A binder for this site on a DinB family protein had to cover aromatic side chains while also accommodating the acidic, basic and histidine residues around them. All structures and outcomes here were computed, not measured, so every effect on binding is a prediction.

Target sequence: MSTEEEIENLKFPIGEFEIPEQVSVENIRDYIDEVARLPQALIEEVEHLDQDQLQMVYRPEGWNIRQLVHHIADSHMSAFMRFKWALTEDEPTIKAFNEKGFAELADSKFTPVTLSLGFLKALHAKWIILLENMSTEDFERTFIHPESGFRYSLKQSLANYAWHGKHHLEHIIELKKREGWD

Starting minibinder, 73 residues: MDLFERLLGLPTAEKVRRIEEVLAGDVSLEELDYLTSEEAKRRVNALFSGTDDGRLIAWAVRLRFKERARRSR

Predicted complex (target, then binder):
Amino acid sequence: MSTEEEIENLKFPIGEFEIPEQVSVENIRDYIDEVARLPQALIEEVEHLDQDQLQMVYRPEGWNIRQLVHHIADSHMSAFMRFKWALTEDEPTIKAFNEKGFAELADSKFTPVTLSLGFLKALHAKWIILLENMSTEDFERTFIHPESGFRYSLKQSLANYAWHGKHHLEHIIELKKREGWD
Amino acid sequence: MDLFERLLGLPTAEKVRRIEEVLAGDVSLEELDYLTSEEAKRRVNALFSGTDDGRLIAWAVRLRFKERARRSR
């Protein structure tokens, strides 16, 4: 395996983002289950890590584990708001967010991970209630990304964030395995 | 210099605008075969990589290449 392939595997441990062109009802059910399970899975992987472990980067030029945990919280807070806007407005234009800038702020760099872990538990509990009460028509509602003008349905957004949680969880799991922290 | 090289360093909105201009014009079947290839997929992902929103944009661009190719066949 070449060095370039090793870096690519570190960056995309579950492969790059891909969803079916058509998201089925069965896909939606599976994605909801994945979103529901993420907070507890993340807690189990990081709650007992010490300061030196939390400062380890998951790949060269990547974030450390602390930043990853807080990034998941920021990203999923943004996603939840995009859902609520798309459900209450007609094709709203959402706010893009600067995740790289956010990861450098004090609450991402210096805050105990337990704050974002608790936040994610509460956020995902509310998010699952919303998702489980959405109709088929609700999942077809869209929002518009301001930088591209592209429309994204809520079922596509759901697929993206089910993947996103697993993607970053696997970054942490694989780092722990490489370092022998089991 | 090919399309993806010309887009390097441009703002996301400009990258998208230029891609849409190419797709709206006369695109050969050979170019469409390339745009839907695994190599083009990697280049599109790299062009927009590094953000959650960029990932969604890259996916949408790849879908537009596939749709354009389907219309030409």

The binder made most of its contacts through helix 5. Its Asp52 and Asp53 met a polar patch that included target Ser75, Arg82, His145 and His164, and the following turns lay against target Phe17, Phe150 and Tyr152. Helices 2 and 4 added contacts of their own. Each mutant was built on the current lead, the best design up to that point, and compared with it.

The first mutant was Ala60Lys/Leu63Gln/Arg64Tyr, all in helix 5. Ala60 had rested against target Phe150 and Tyr152, Leu63 against Glu21, and Arg64 against Phe150. The modelled interaction got stronger, and this became the current lead. Lys60 kept both aromatic contacts and added a hydrogen bond to the backbone of target Arg151, Tyr64 stayed on Phe150, and Gln63 only grazed Glu21. Lysine can lay its carbon chain across rings while its amine reaches a carbonyl, which may have helped, but no substitution was tested alone.

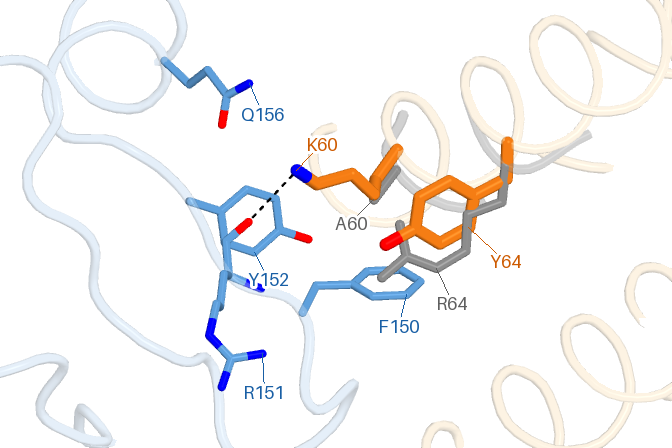
Ala60Lys and Arg64Tyr beside target Phe150, Arg151 and Tyr152, with old side chains in gray, new ones in orange and target residues in blue. Throughout, dashed lines are the polar contacts of just the one model drawn; the text counts only contacts that most of the models share.

Arg70Leu replaced a residue near the end of helix 5 that formed a salt bridge with target Glu21. The mutant scored about level with the current lead and was not kept. Leu70 found no lasting partner, which suggested that the bridge contributed little, as is common for ion pairs at the edge of an interface.

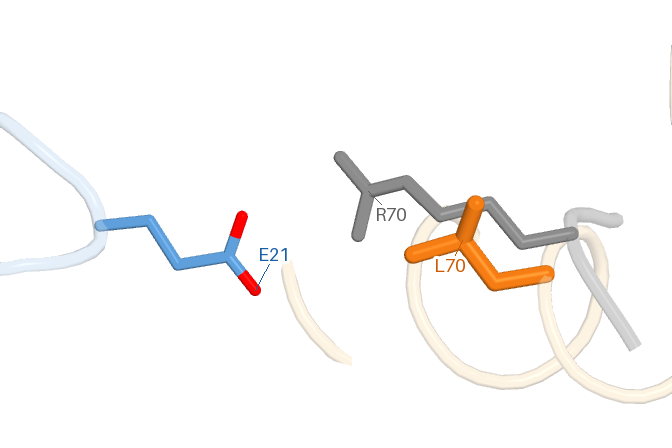
Arg70Leu and target Glu21.

In helix 2, Glu20Ser shortened a side chain that only brushed target Phe150. It scored far below the current lead. Ser20 had no steady contact with the target, and the only change elsewhere was added packing of binder Arg55 against target Asn160. The contacts did not explain so large a drop.

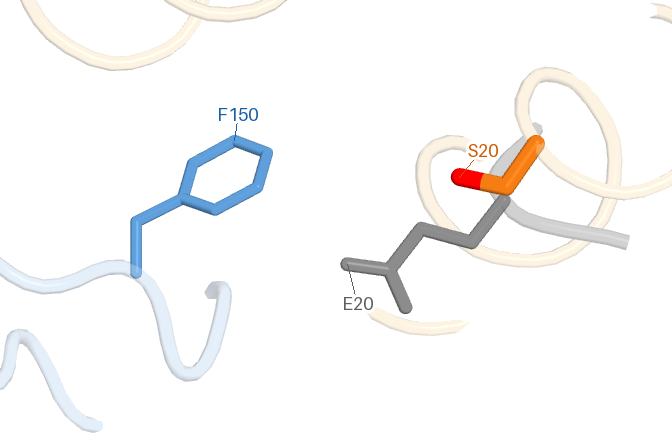
Glu20Ser near target Phe150.

Lys66Ala trimmed a helix 5 residue that made glancing contact with target Glu21. The predicted interaction was essentially unchanged, and Lys66 stayed. Alanine did not engage the target, so this was another sign that a positive charge near Glu21 was worth little.

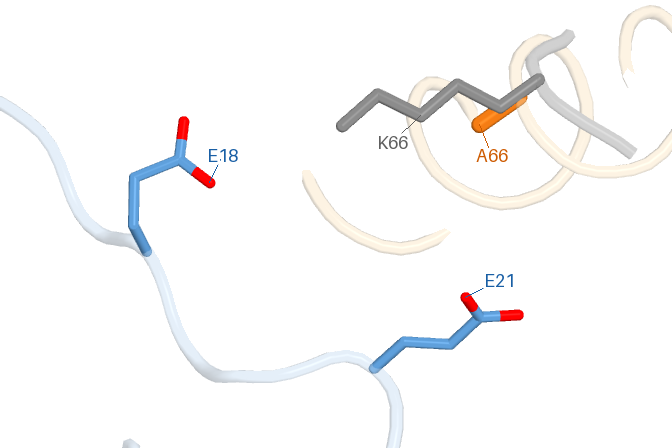
Lys66Ala with target Glu18 and Glu21.

Arg55Lys exchanged one basic residue for another early in helix 5. The arginine had lain against target Phe17, Trp163 and His164 and hydrogen-bonded to Asn160. The modelled interaction got weaker. Of those partners, Lys55 retained only Trp163. Charge alone was apparently insufficient, and the flat guanidinium group, which can both stack on rings and donate hydrogen bonds, probably fitted better.

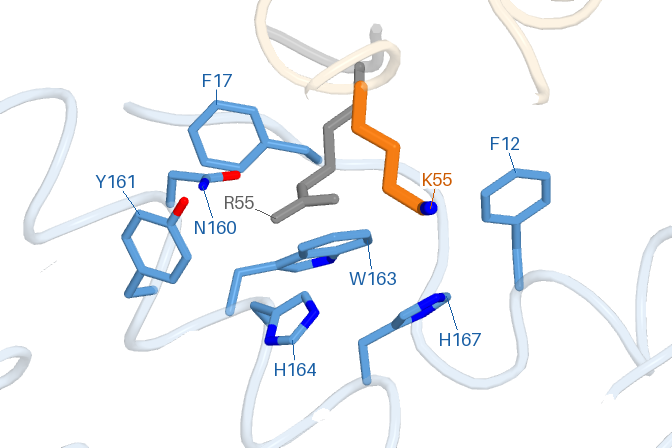
Arg55Lys among target Phe17, Asn160, Trp163 and His164.

Arg55Phe/Lys60Gln/Tyr64Arg changed the same arginine along with two residues covering target Phe150, one of which, Lys60, also contacted Tyr152 and the Arg151 backbone. Together the substitutions were expected to hurt. Phe55 sat among target Phe12, Phe17 and Trp163 but gave up His164 and the hydrogen bond to Asn160. Gln60 preserved the lysine's contacts and added a hydrogen bond to Tyr152, while Arg64 remained on Phe150. Losing arginine at 55 was a plausible cause, given Arg55Lys, though its share could not be separated.

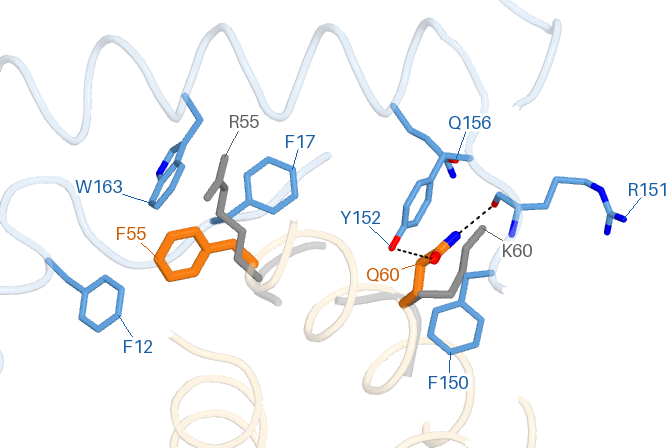
Arg55Phe and Lys60Gln with target Phe12, Phe17, Phe150, Tyr152 and Trp163.

On helix 4, Asn45Phe put a ring in place of an amide that hydrogen-bonded to target Glu16. This mutant scored below the current lead. Phe45 leaned on target Phe17 instead, and that nonpolar contact seemingly failed to repay the lost hydrogen bond.

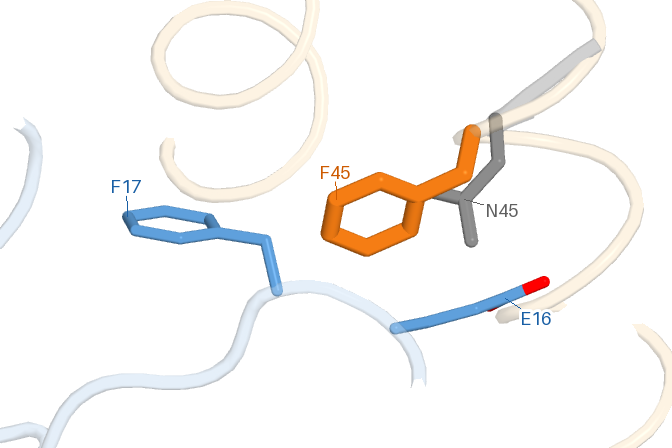
Asn45Phe beside target Glu16 and Phe17.

Arg62Asn altered a helix 5 residue that paired with target Glu18 and donated a hydrogen bond to the Phe17 backbone. The prediction hardly moved, and the current lead was retained. Asn62 held neither contact, so both appeared dispensable, perhaps because binder Lys41 also offered Glu18 a positive partner.

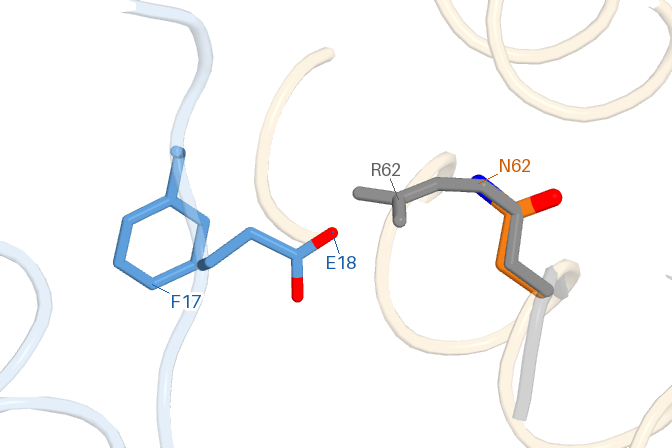
Arg62Asn with target Phe17 and Glu18.

Leu56Lys introduced a charge in helix 5, where leucine nestled against target Phe17, Tyr152 and Asn160. The result was a weaker modelled interaction. Lys56 still touched Tyr152 and Asn160 and gained a hydrogen bond to target Tyr161, but it left Phe17 and came close to Arg82. Repulsion from that arginine and the loss of hydrophobic contact probably outweighed the gain.

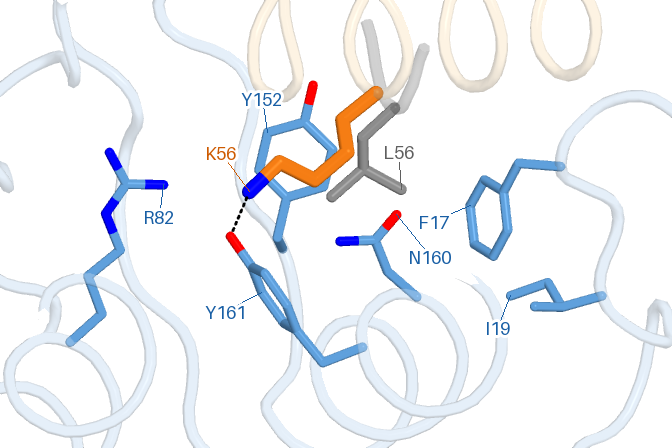
Leu56Lys among target Phe17, Arg82, Tyr152, Asn160 and Tyr161.

Leu56Ile/Lys60Trp/Val61Gly changed that leucine again, together with Lys60, which spanned target Phe150 to Tyr152, and Val61, which touched Phe150. It scored far below the current lead. The binder could not be placed reliably on the target, so no new contacts could be read. Branching near the backbone at 56, bulk at 60 or a helix-loosening glycine at 61 could each have contributed.

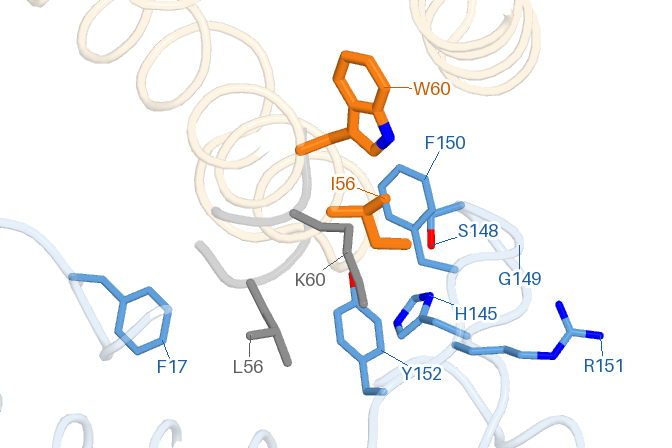
Leu56Ile and Lys60Trp superimposed on the earlier design's pose, with target Phe17, Phe150, Arg151 and Tyr152.

Gly50Asp added a side chain in the loop before helix 5, where glycine had no regular contact with the target. It was expected to help and was carried forward. Asp50 formed a salt bridge with target Arg59 and lay against Lys11 and Phe12, so the gain may have come from bringing an acid to an unused basic patch. Other contacts shifted too: binder Asp52 traded its bridge to target Arg82 for hydrogen bonds with Ser75 and Glu99, and binder Thr12 and Ala13 lost contact with target Glu147.

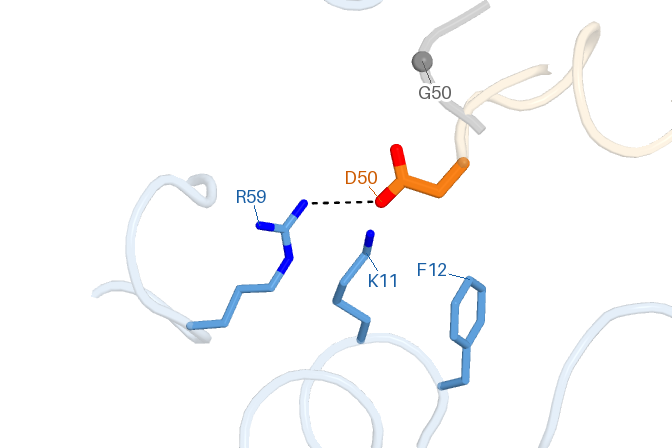
Gly50Asp with target Lys11, Phe12 and Arg59, the previous binder superimposed on the new pose.

Trp59Phe reduced the size of a helix 5 ring that contacted target Phe17, Ile19 and Gln156. The computed effect was neutral, and tryptophan was kept. Phe59 reached the same residues, suggesting that a smaller aromatic could do the job. Nearby, binder Lys60 gained a hydrogen bond to target Gln156, while binder Arg55 and Leu56 came away from Phe17.

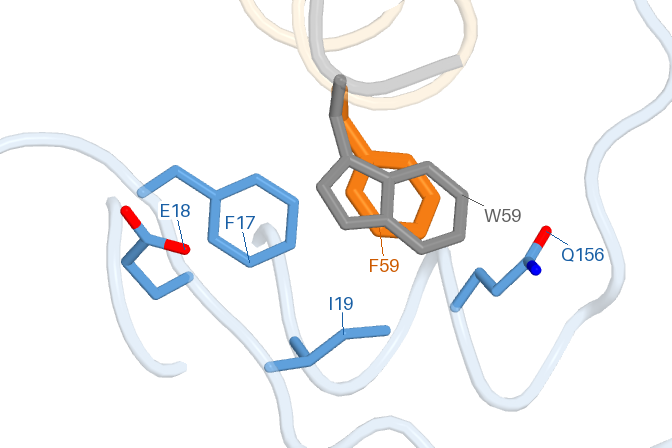
Trp59Phe against target Phe17, Ile19 and Gln156.

Leu56Met placed a longer, unbranched side chain at the position touching target Phe17, Tyr152 and Asn160. The mutant scored above the current lead and replaced it. Met56 kept those contacts, including a backbone hydrogen bond to Tyr152, and also reached target Gln156. Methionine likely filled the space more fully, offering flexibility like lysine's without bringing a positive charge toward Arg82.

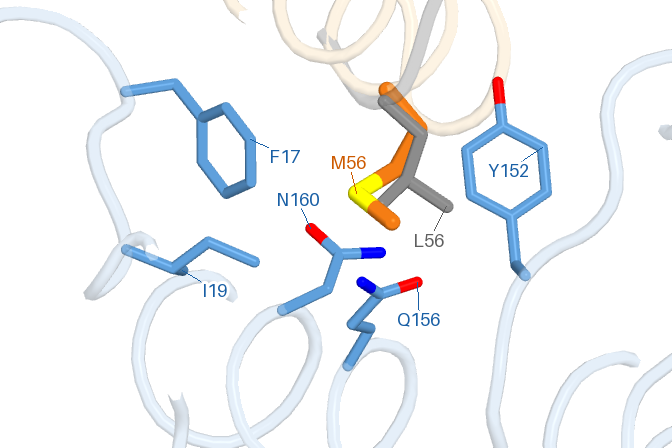
Leu56Met among target Phe17, Tyr152, Gln156 and Asn160.

Asp52Val/Asp53Gln/Met56Leu neutralized the start of helix 5 and restored the leucine. Asp52 had hydrogen-bonded to target Ser75 and His164, although it sat near the like charge of Glu99. Asp53 had bridged to target Arg82 and hydrogen-bonded to His145 and the Phe97 backbone. The modelled interaction became much weaker. Val52 rested on target Tyr161 and His164, and Gln53 on His145, with none of those polar bonds left, and Leu56 no longer reached Gln156. Undoing Leu56Met presumably cost something, but the size of the drop suggested that one or both aspartates mattered as well.

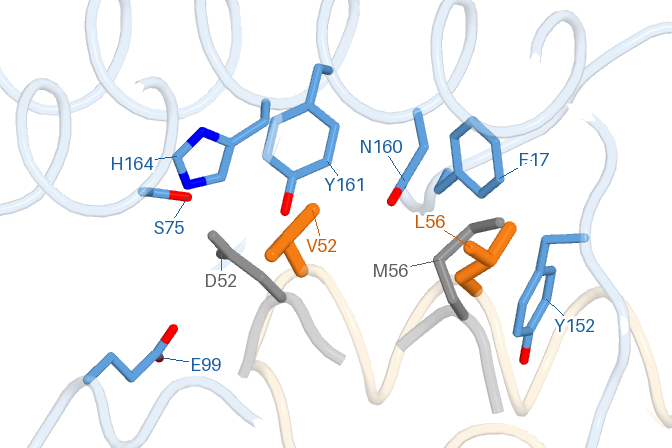
Asp52Val and Met56Leu with target Phe17, Ser75, Glu99, Tyr152, Tyr161 and His164.

Glu20Leu put a hydrophobic residue at the helix 2 position that skimmed target Phe150. It was expected to hurt badly. Leu20 made no stable target contact, and helix 2 engaged differently: binder Thr12 and Val16 lost their packing on target Glu147, Ser148 and Phe150, while binder Lys15 and Ile19 moved onto Phe150. Since serine also fared poorly, Glu20 may have helped to position the helix or balance the binder's charge, though its direct contacts established neither.

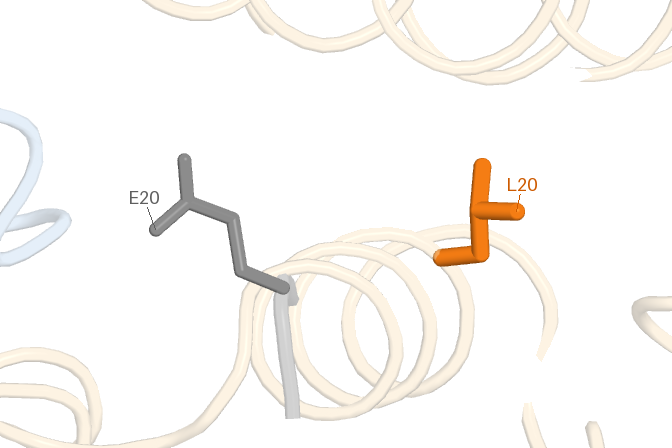
Glu20Leu with the previous binder superimposed on the new pose and no target residue near enough to draw.

The best design overall was the Leu56Met mutant, which carried Gly50Asp/Leu56Met/Ala60Lys/Leu63Gln/Arg64Tyr. It scored far above the starting binder, and its interface was predicted with confidence.

Final sequence: MDLFERLLGLPTAEKVRRIEEVLAGDVSLEELDYLTSEEAKRRVNALFSDTDDGRMIAWKVRQYFKERARRSR

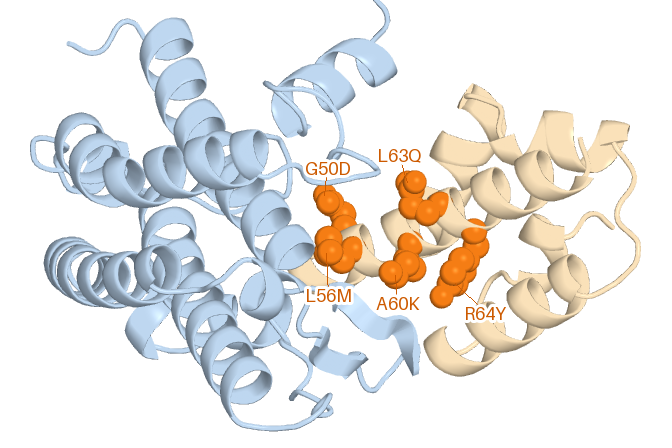
The whole final complex, with the target in pale blue, the binder in pale orange and side chains that differ from the start as orange spheres.

The predictions favored an interface carried by helix 5, polar at its start and largely nonpolar along its middle. They favored aspartates at 52 and 53 for the patch around target Ser75, Arg82, His145 and His164, and arginine at 55 against Phe17 and Trp163. Position 56 did best with flexible, uncharged methionine, and 59 accepted either tryptophan or phenylalanine. Binder Val16, Ile57, Lys60, Val61 and Tyr64 covered target Phe150, although Lys60 and Tyr64 were supported only as a set with Gln63. Outside helix 5, the models preferred Asn45 for its hydrogen bond, Glu20 for unclear reasons, and Asp50, even though its bridge to target Arg59 was absent from the final model, where it touched only Phe12.

The basic residues at 62, 66 and 70 could each be replaced singly with little predicted effect. The predictions argued against a positive charge at 56, against trading hydrogen-bonding side chains for nonpolar ones at 45 and possibly at 52 and 55, and against assuming that a residue with as little target contact as Glu20 was free to change.